Designing a nanobody against a MobA-like NTP transferase domain

The surface this binder covers combines strands, loops and a short stretch of helix, with aromatic and aliphatic side chains among polar and charged ones. It belongs to a MobA-like NTP transferase domain-containing protein from Actinomycetota, and the binder is a 122-residue nanobody (VHH). All structures here are modeled, so every binding effect is a prediction, not a measurement.

Target sequence: MKSRITAAIFAGGESSRFGSAKANALIDGEEFIVRIARNLNLMGVEEILVVGGPQGDAKKIGARFVEDEIAKSGPFGALLSALHVCGSDILLTMPCDVPFIDAHSCLEIANINSAFDVRVATSEPPSTPQWLCSAWRMSCISHLENSFSKGERAIHRAVVGLNVEFVELSTELLRNVNTIEEMDN

Starting binder: QVQLQESGGGLVQAGGSLRLSCAVSGSVFFIFQMGWYRQAPGKQREFVASISSGGGTSYRDSVKGRFTISRDNAKNTVYLQMNSLKPEDTAVYYCNARDIDLDSPRYAYLYWGQGTQVTVSS

Predicted starting complex, target first:
Amino acid sequence: MKSRITAAIFAGGESSRFGSAKANALIDGEEFIVRIARNLNLMGVEEILVVGGPQGDAKKIGARFVEDEIAKSGPFGALLSALHVCGSDILLTMPCDVPFIDAHSCLEIANINSAFDVRVATSEPPSTPQWLCSAWRMSCISHLENSFSKGERAIHRAVVGLNVEFVELSTELLRNVNTIEEMDN
Amino acid sequence: QVQLQESGGGLVQAGGSLRLSCAVSGSVFFIFQMGWYRQAPGKQREFVASISSGGGTSYRDSVKGRFTISRDNAKNTVYLQMNSLKPEDTAVYYCNARDIDLDSPRYAYLYWGQGTQVTVSS
């Protein structure tokens, strides 16, 4: 039986200023957020959320905009904002700077084993976990909220005590694109 | 140097039991996950079981109910109790451990043992 999945694209942060947000950068004439959304739709998600950033990004891809209600709390705050509105059994998170992710890889990340709370994409050696390129079972909300209320702001620390599994993907699929120069290669 | 050493393998009749153990020695940060994999001749290595630092377990479907993973966090040691063994369980069994520096988490370190042979005769 296929679990229902909501996807969240994290579009906020320091790079989300007028006219130069990573989500709107181009590869082959296509914005990162459009590329990511296309692959999420191909994998069959129930809904796409766009957390933070310009509200127009959500409308552009037919997604629901979610305010990052805990401003300056970083990625952990954005994760909690998405978890609070997720209407599916599993939340699949994607940062906006992985424009090369494909639908098959999204499915592999979202295929979380029932014994686990979190499934994290990681690169081939040297292994670099992508804590926001991950799938989250909704049962982990209480643990994460409790950690946040105690002052924790680092996701890797917040998941201690949860059942975390990893899926290894090629480095190219997980390549973060952070500059215009990287885009022109 | 970090090393993983499996023990407890051997030859056993179908229906029998074995208990594997694997200890991590050397300087580690925080072992948040340990697991068991196996590889039969001519086949790819396959997942058997894993256990998180919080005690959550996962099993390959073909071993559920017959195999039990457990860990002793103080000793950085993982165990695999294998009951009702079948000839299909014959393989080299490898343990692994995932280690992360909670203060500087850029990398997650994955360590593998050298393996221990399990042979189940019919």

Numbering runs sequentially along each chain, with no antibody scheme. Substitutions are always in the binder, and each variant is compared with the parent, the best design so far.

Q: Is the variant with F to I at position 32 predicted to outperform the parent?

A: Yes, it is, and it becomes the parent. In CDR1, F32 rests on target F166, while I32 reaches both V164 and F166, suggesting that a smaller, branched side chain fits this hydrophobic strand better. Binder P105 also gains a backbone hydrogen bond to target W131, although binder D103 loses its salt bridge to target R157 and binder Y107 leaves target P126.

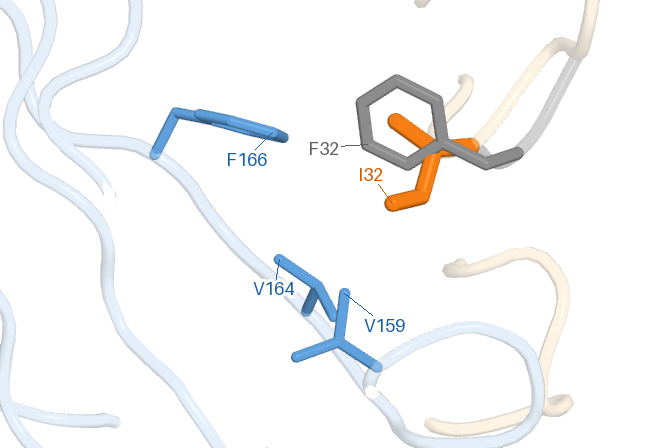
F to I at position 32 near target V159, V164 and F166, with the old side chain gray, the new one orange and target residues blue. Throughout, dashed lines are the polar contacts of just the one model drawn; the text counts only contacts that most of the models share.

Q: How does predicted binding shift, if at all, with S to K at position 58?

A: It hardly shifts, so the parent stays. This CDR2 residue keeps touching target F116 but trades a hydrogen bond to N113 for a salt bridge with E165. The lysine also sits near the positive target R119, so gains and costs may cancel.

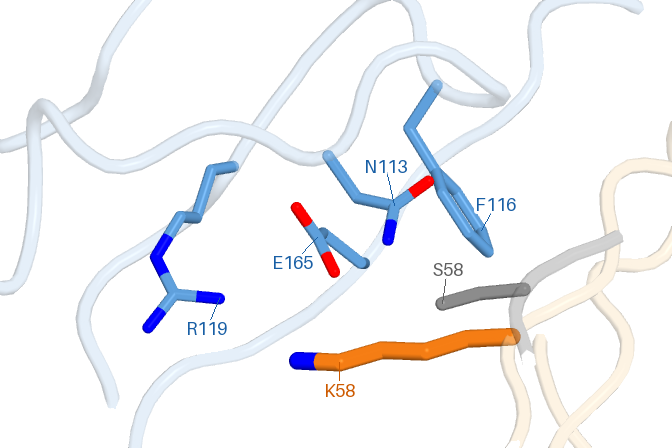
S to K at position 58, with target N113, F116, R119 and E165.

Q: What would you expect from I to K at position 32 together with L to I at position 102?

A: Probably much weaker binding, and the variant is dropped. It has no reliable modeled pose. In the parent, I32 lies against target V164 and F166, while L102 in CDR3 leans on target R157 and makes backbone hydrogen bonds to H156 and R157. A charge on the hydrophobic patch could be costly, but either substitution may be responsible.

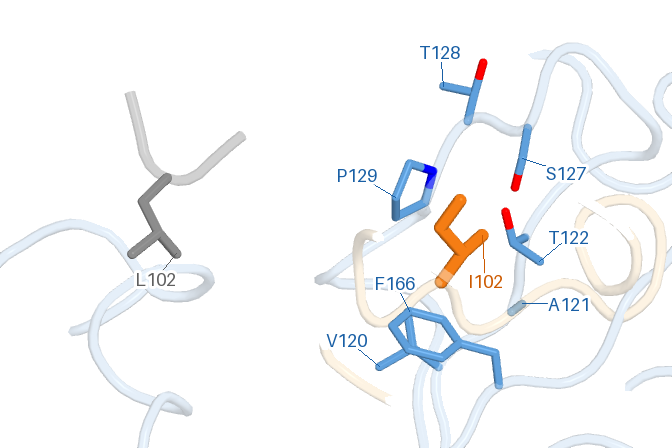
L to I at position 102, laid onto the parent's pose, with target residues including T122, S127, P129 and F166.

Q: Does I to F at position 32, with R to M at position 98, strengthen predicted binding?

A: No, it gets weaker, and the parent stays. F32 contacts target V160 and V164 but not F166. In CDR3, M98 still touches target F166 but cannot make the arginine's hydrogen bond to S127, and binder P105 loses its bond to target W131. Undoing the earlier gain at 32 may explain part of the decline, though the two effects are not separated.

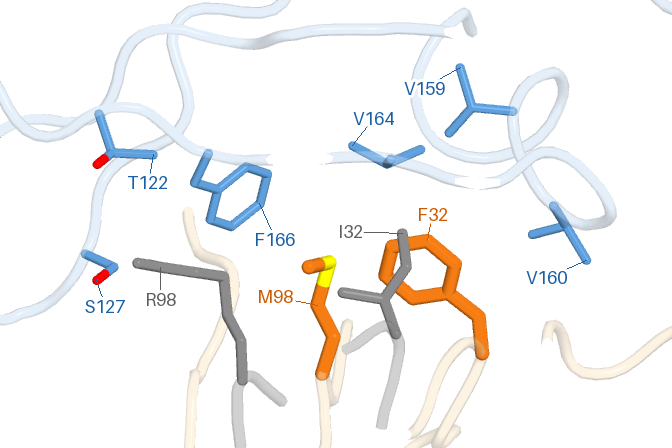
I to F at position 32 and R to M at position 98, with target S127, V160, V164 and F166.

Q: If I to L at position 100 and R to N at position 106 were the only differences, would predicted binding remain the same?

A: No, it would increase, and both CDR3 substitutions carry forward. Position 100 lies against target W131 with either side chain, and position 106 only grazes target S127, T128 and P129. These contacts do not explain the gain or show which substitution supplies it.

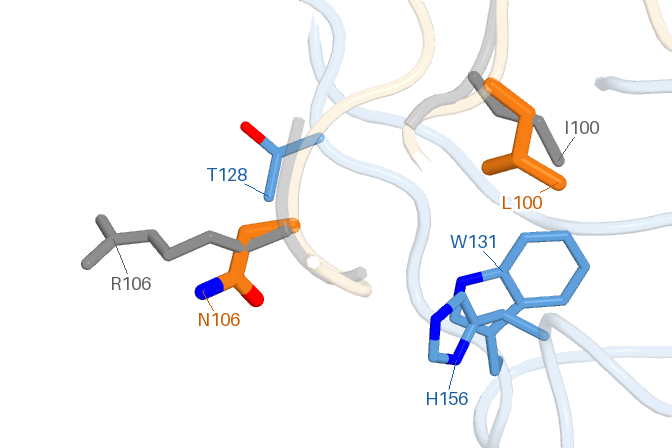
I to L at position 100 and R to N at position 106, with target T128, W131 and H156.

Q: Is the variant with S to P at position 58 predicted to outperform the parent?

A: No, it is on par and is not kept. Proline extends the contact from target F116 to A115 and N163. Binder F47 gains contact with target F116, and binder S53 bonds to the backbone of target G161. However, binder S52 and G56 lose contacts with target N163, and binder I32 with target V164, so the rearrangement seems an even trade.

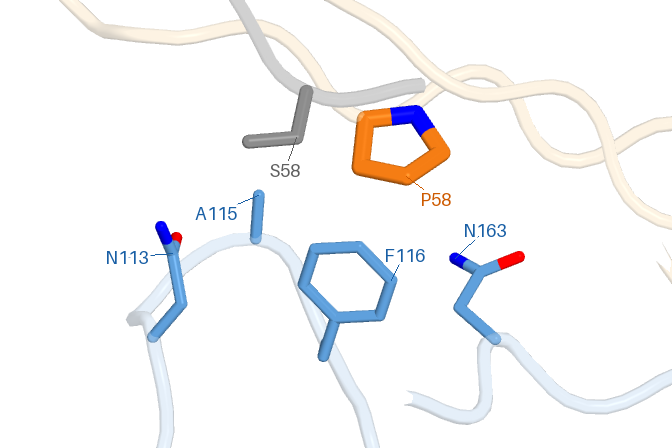
S to P at position 58, with target N113, A115, F116 and N163.

Q: How does predicted binding respond to N to T at position 106?

A: It holds about steady, and N106 stays. Both small polar residues merely brush target S127, T128 and P129, which may be why they are interchangeable. Binder Y107 gains contact with target P126, while binder P105 loses its backbone bond to target W131.

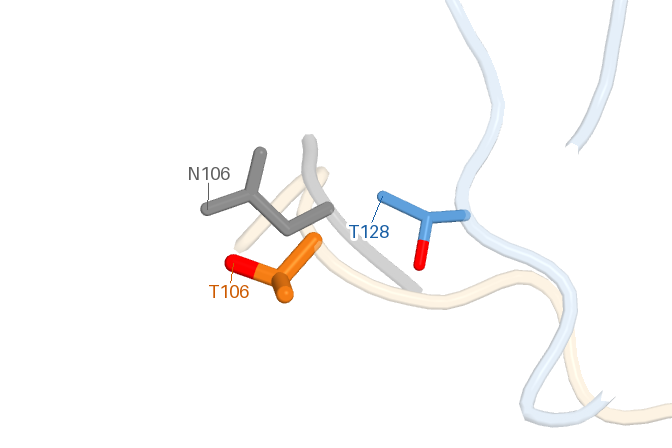
N to T at position 106, with target T128.

Q: What would you expect L to P at position 100 to do to binding?

A: Probably weaken it greatly, so L100 stays. Leucine rests against target W131, whereas the proline variant has no dependable modeled pose. Proline has less reach and restricts the backbone, so it may both give up that contact and distort CDR3.

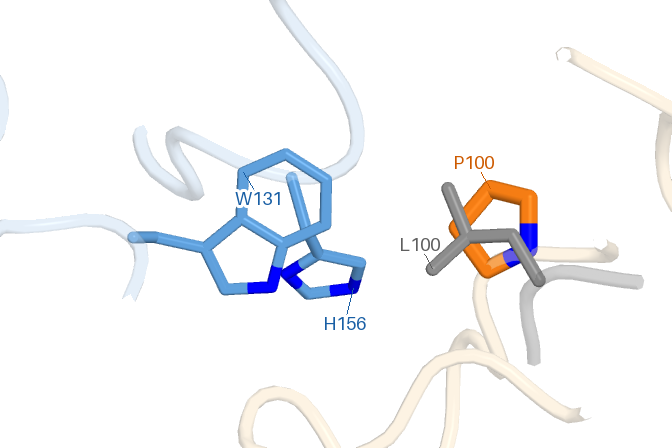
L to P at position 100, with target W131 and H156.

Q: Does D to E at position 103 strengthen predicted binding?

A: No, it stays about the same, and D103 remains. Both acidic residues barely reach target H156, so the extra length appears to find no partner.

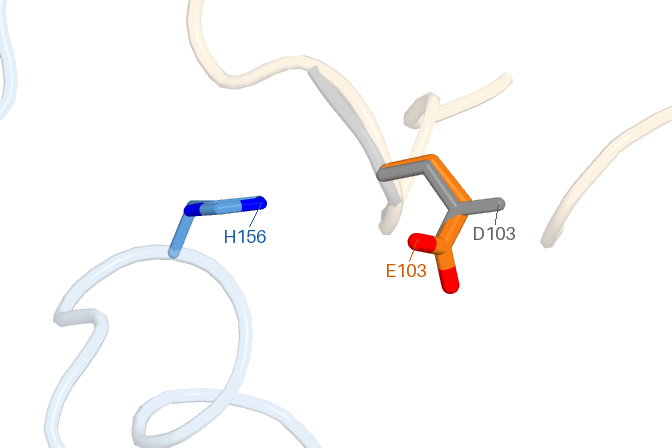
D to E at position 103, with target H156.

Q: If R to Y at position 98 were the only difference, would predicted binding remain the same?

A: No, it would decrease, so R98 stays. Tyrosine keeps the contact with target F166 and adds T122, but loses the hydrogen bond to S127. Methionine loses that bond too, suggesting that arginine's polar tip matters as well as its packing.

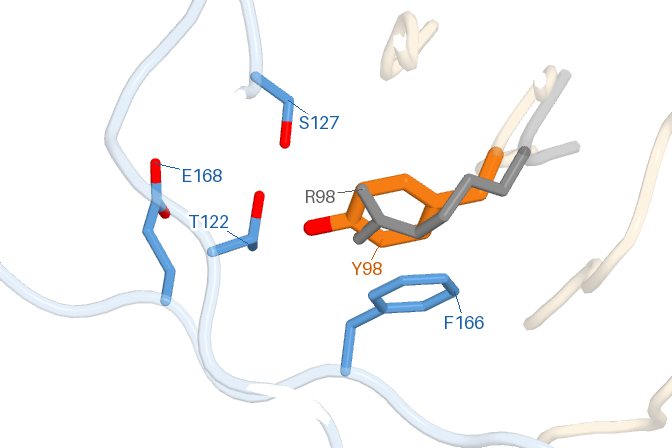
R to Y at position 98, with target T122, S127, F166 and E168.

Q: Is the variant with S to W at position 50 predicted to outperform the parent?

A: No, it is comparable, and S50 stays. This CDR2 serine skims target F116, and tryptophan only skims E165 and F166. The added bulk apparently finds no snug fit.

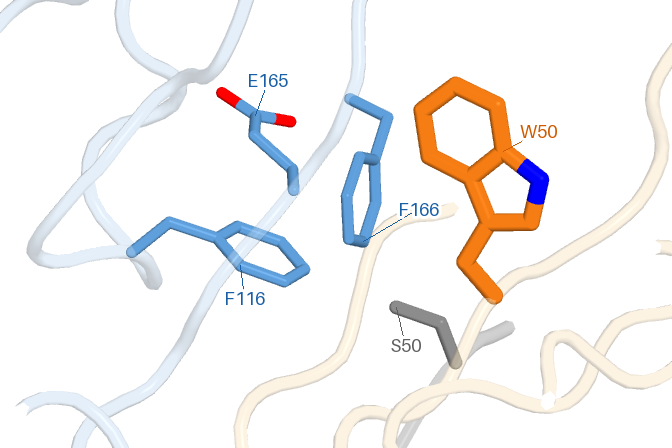
S to W at position 50, with target F116, E165 and F166.

Q: How does predicted binding shift, if at all, with Q to L at position 33?

A: It shifts sharply upward, and this variant becomes the parent. In CDR1, Q33 has only glancing contact with target F116, V164, E165 and F166. Leucine settles against both phenylalanines, and binder A108 also gains contact with target F166. A nonpolar side chain likely suits these rings better than a polar amide.

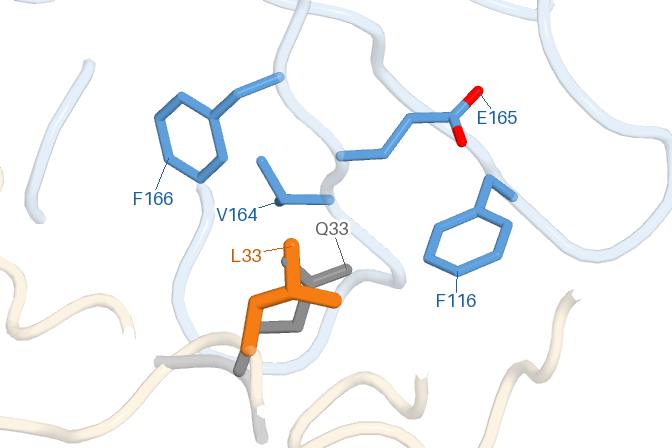
Q to L at position 33, with target F116, V164, E165 and F166.

Q: What would you expect G to A at position 56 to do to binding?

A: Probably little, and G56 stays. Alanine touches target A115, F116 and N163, but the CDR2 backbone loses its hydrogen bonds to N163 from both positions 55 and 56. The new packing may just offset them.

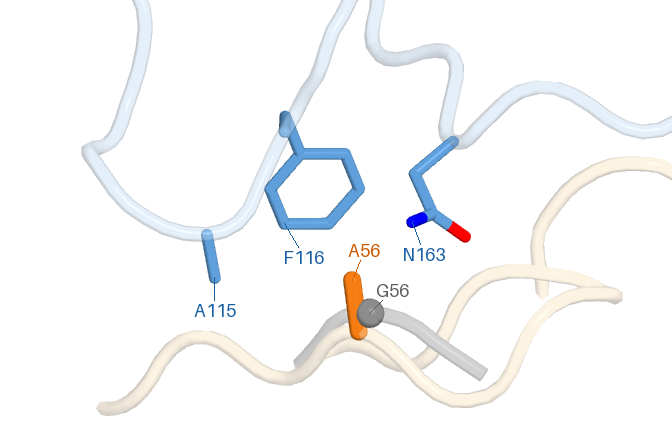
G to A at position 56, with target A115, F116 and N163.

Q: Does G to R at position 56, with S to L at position 58, strengthen predicted binding?

A: No, it becomes far weaker, and the pair is dropped. The parent's G56 backbone bonds to target N163 and its S58 to target N113, while the variant has no trustworthy pose. Since 58 tolerates lysine and proline in earlier parents, crowding by R56 is plausible, but neither substitution is tested alone.

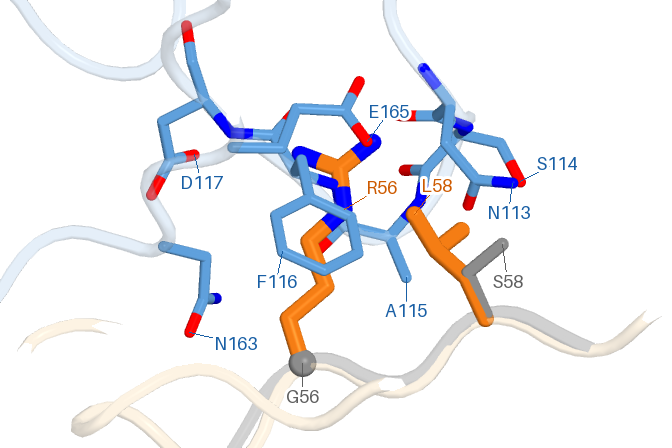
G to R at position 56 and S to L at position 58, laid onto the parent's pose, with target N113, F116, N163 and E165.

Q: If T to V at position 57 were the only difference, would predicted binding remain the same?

A: Yes, roughly, and T57 stays. Both residues sit at the fringe of target N113, A115 and F116, so this CDR2 hydroxyl seems dispensable.

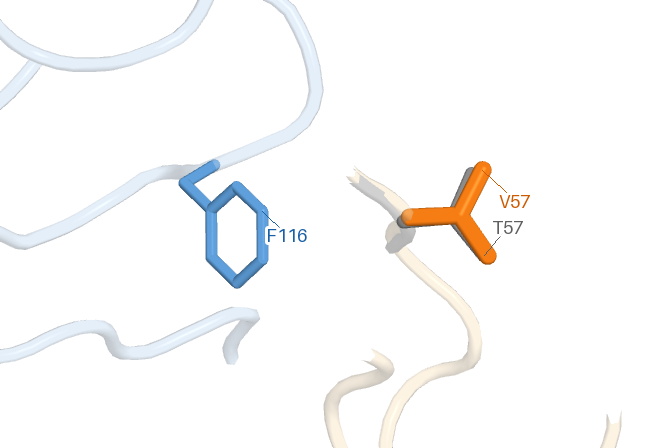
T to V at position 57, with target F116.

Q: Is the variant with I to F at position 32 and L to I at position 102 predicted to outperform the parent?

A: No, it falls far short and is dropped. No reliable pose emerges to replace the contacts of I32 with target V164 and F166, or of L102 with target H156 and R157. Both variants containing I102 fare this way, hinting that branching near the backbone disturbs CDR3, but both also change position 32.

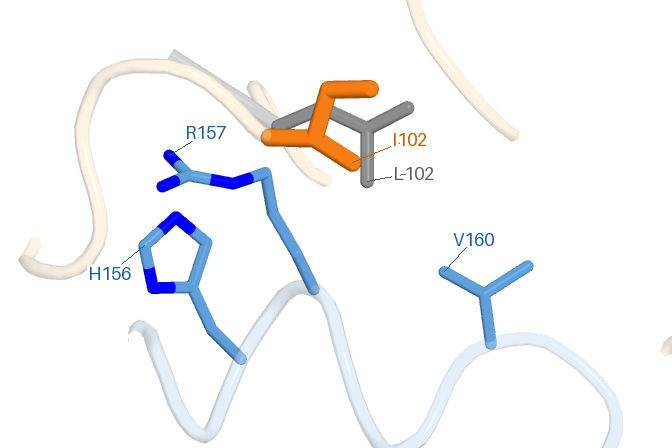
L to I at position 102, with target H156, R157 and V160.

Q: How does predicted binding respond to T to M at position 57?

A: It barely moves, and the parent stays. Like threonine, the longer methionine only brushes target N113, A115 and F116, again suggesting a peripheral position.

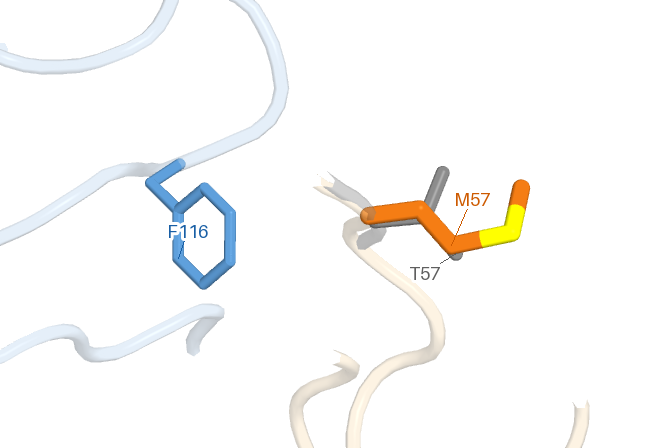
T to M at position 57, with target F116.

The best design carries F to I at position 32, Q to L at position 33, I to L at position 100 and R to N at position 106. It has a confidently modeled interface and is predicted to bind far better than the start.

Final binder: QVQLQESGGGLVQAGGSLRLSCAVSGSVFFIILMGWYRQAPGKQREFVASISSGGGTSYRDSVKGRFTISRDNAKNTVYLQMNSLKPEDTAVYYCNARDLDLDSPNYAYLYWGQGTQVTVSS

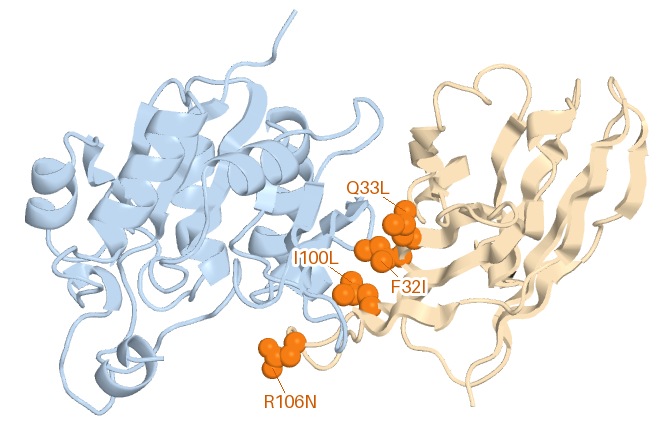
The final complex, with the target pale blue, the binder pale orange and side chains that differ from the start as orange spheres.

For this target, the predictions favor aliphatic side chains on its hydrophobic patches: binder I32 against target V164 and F166, L33 against F116 and F166, and L100 against W131. They also favor arginine at binder position 98, which in the final model touches target F166, hydrogen bonds to S127 and forms a salt bridge with E168.

Around this core, binder S52, G55 and G56 bond to target N163, while the backbone of binder L102 bonds to target H156 and R157, P105 to W131, and A108 to S127. Binder positions 50, 57, 58, 103 and 106 tolerate the single substitutions tried, without predicted gain.

The predictions argue against phenylalanine at 32, tyrosine at 98 and especially proline at 100. K32, M98, I102, R56 and L58 also warrant caution in the binder, although they appear only in paired substitutions.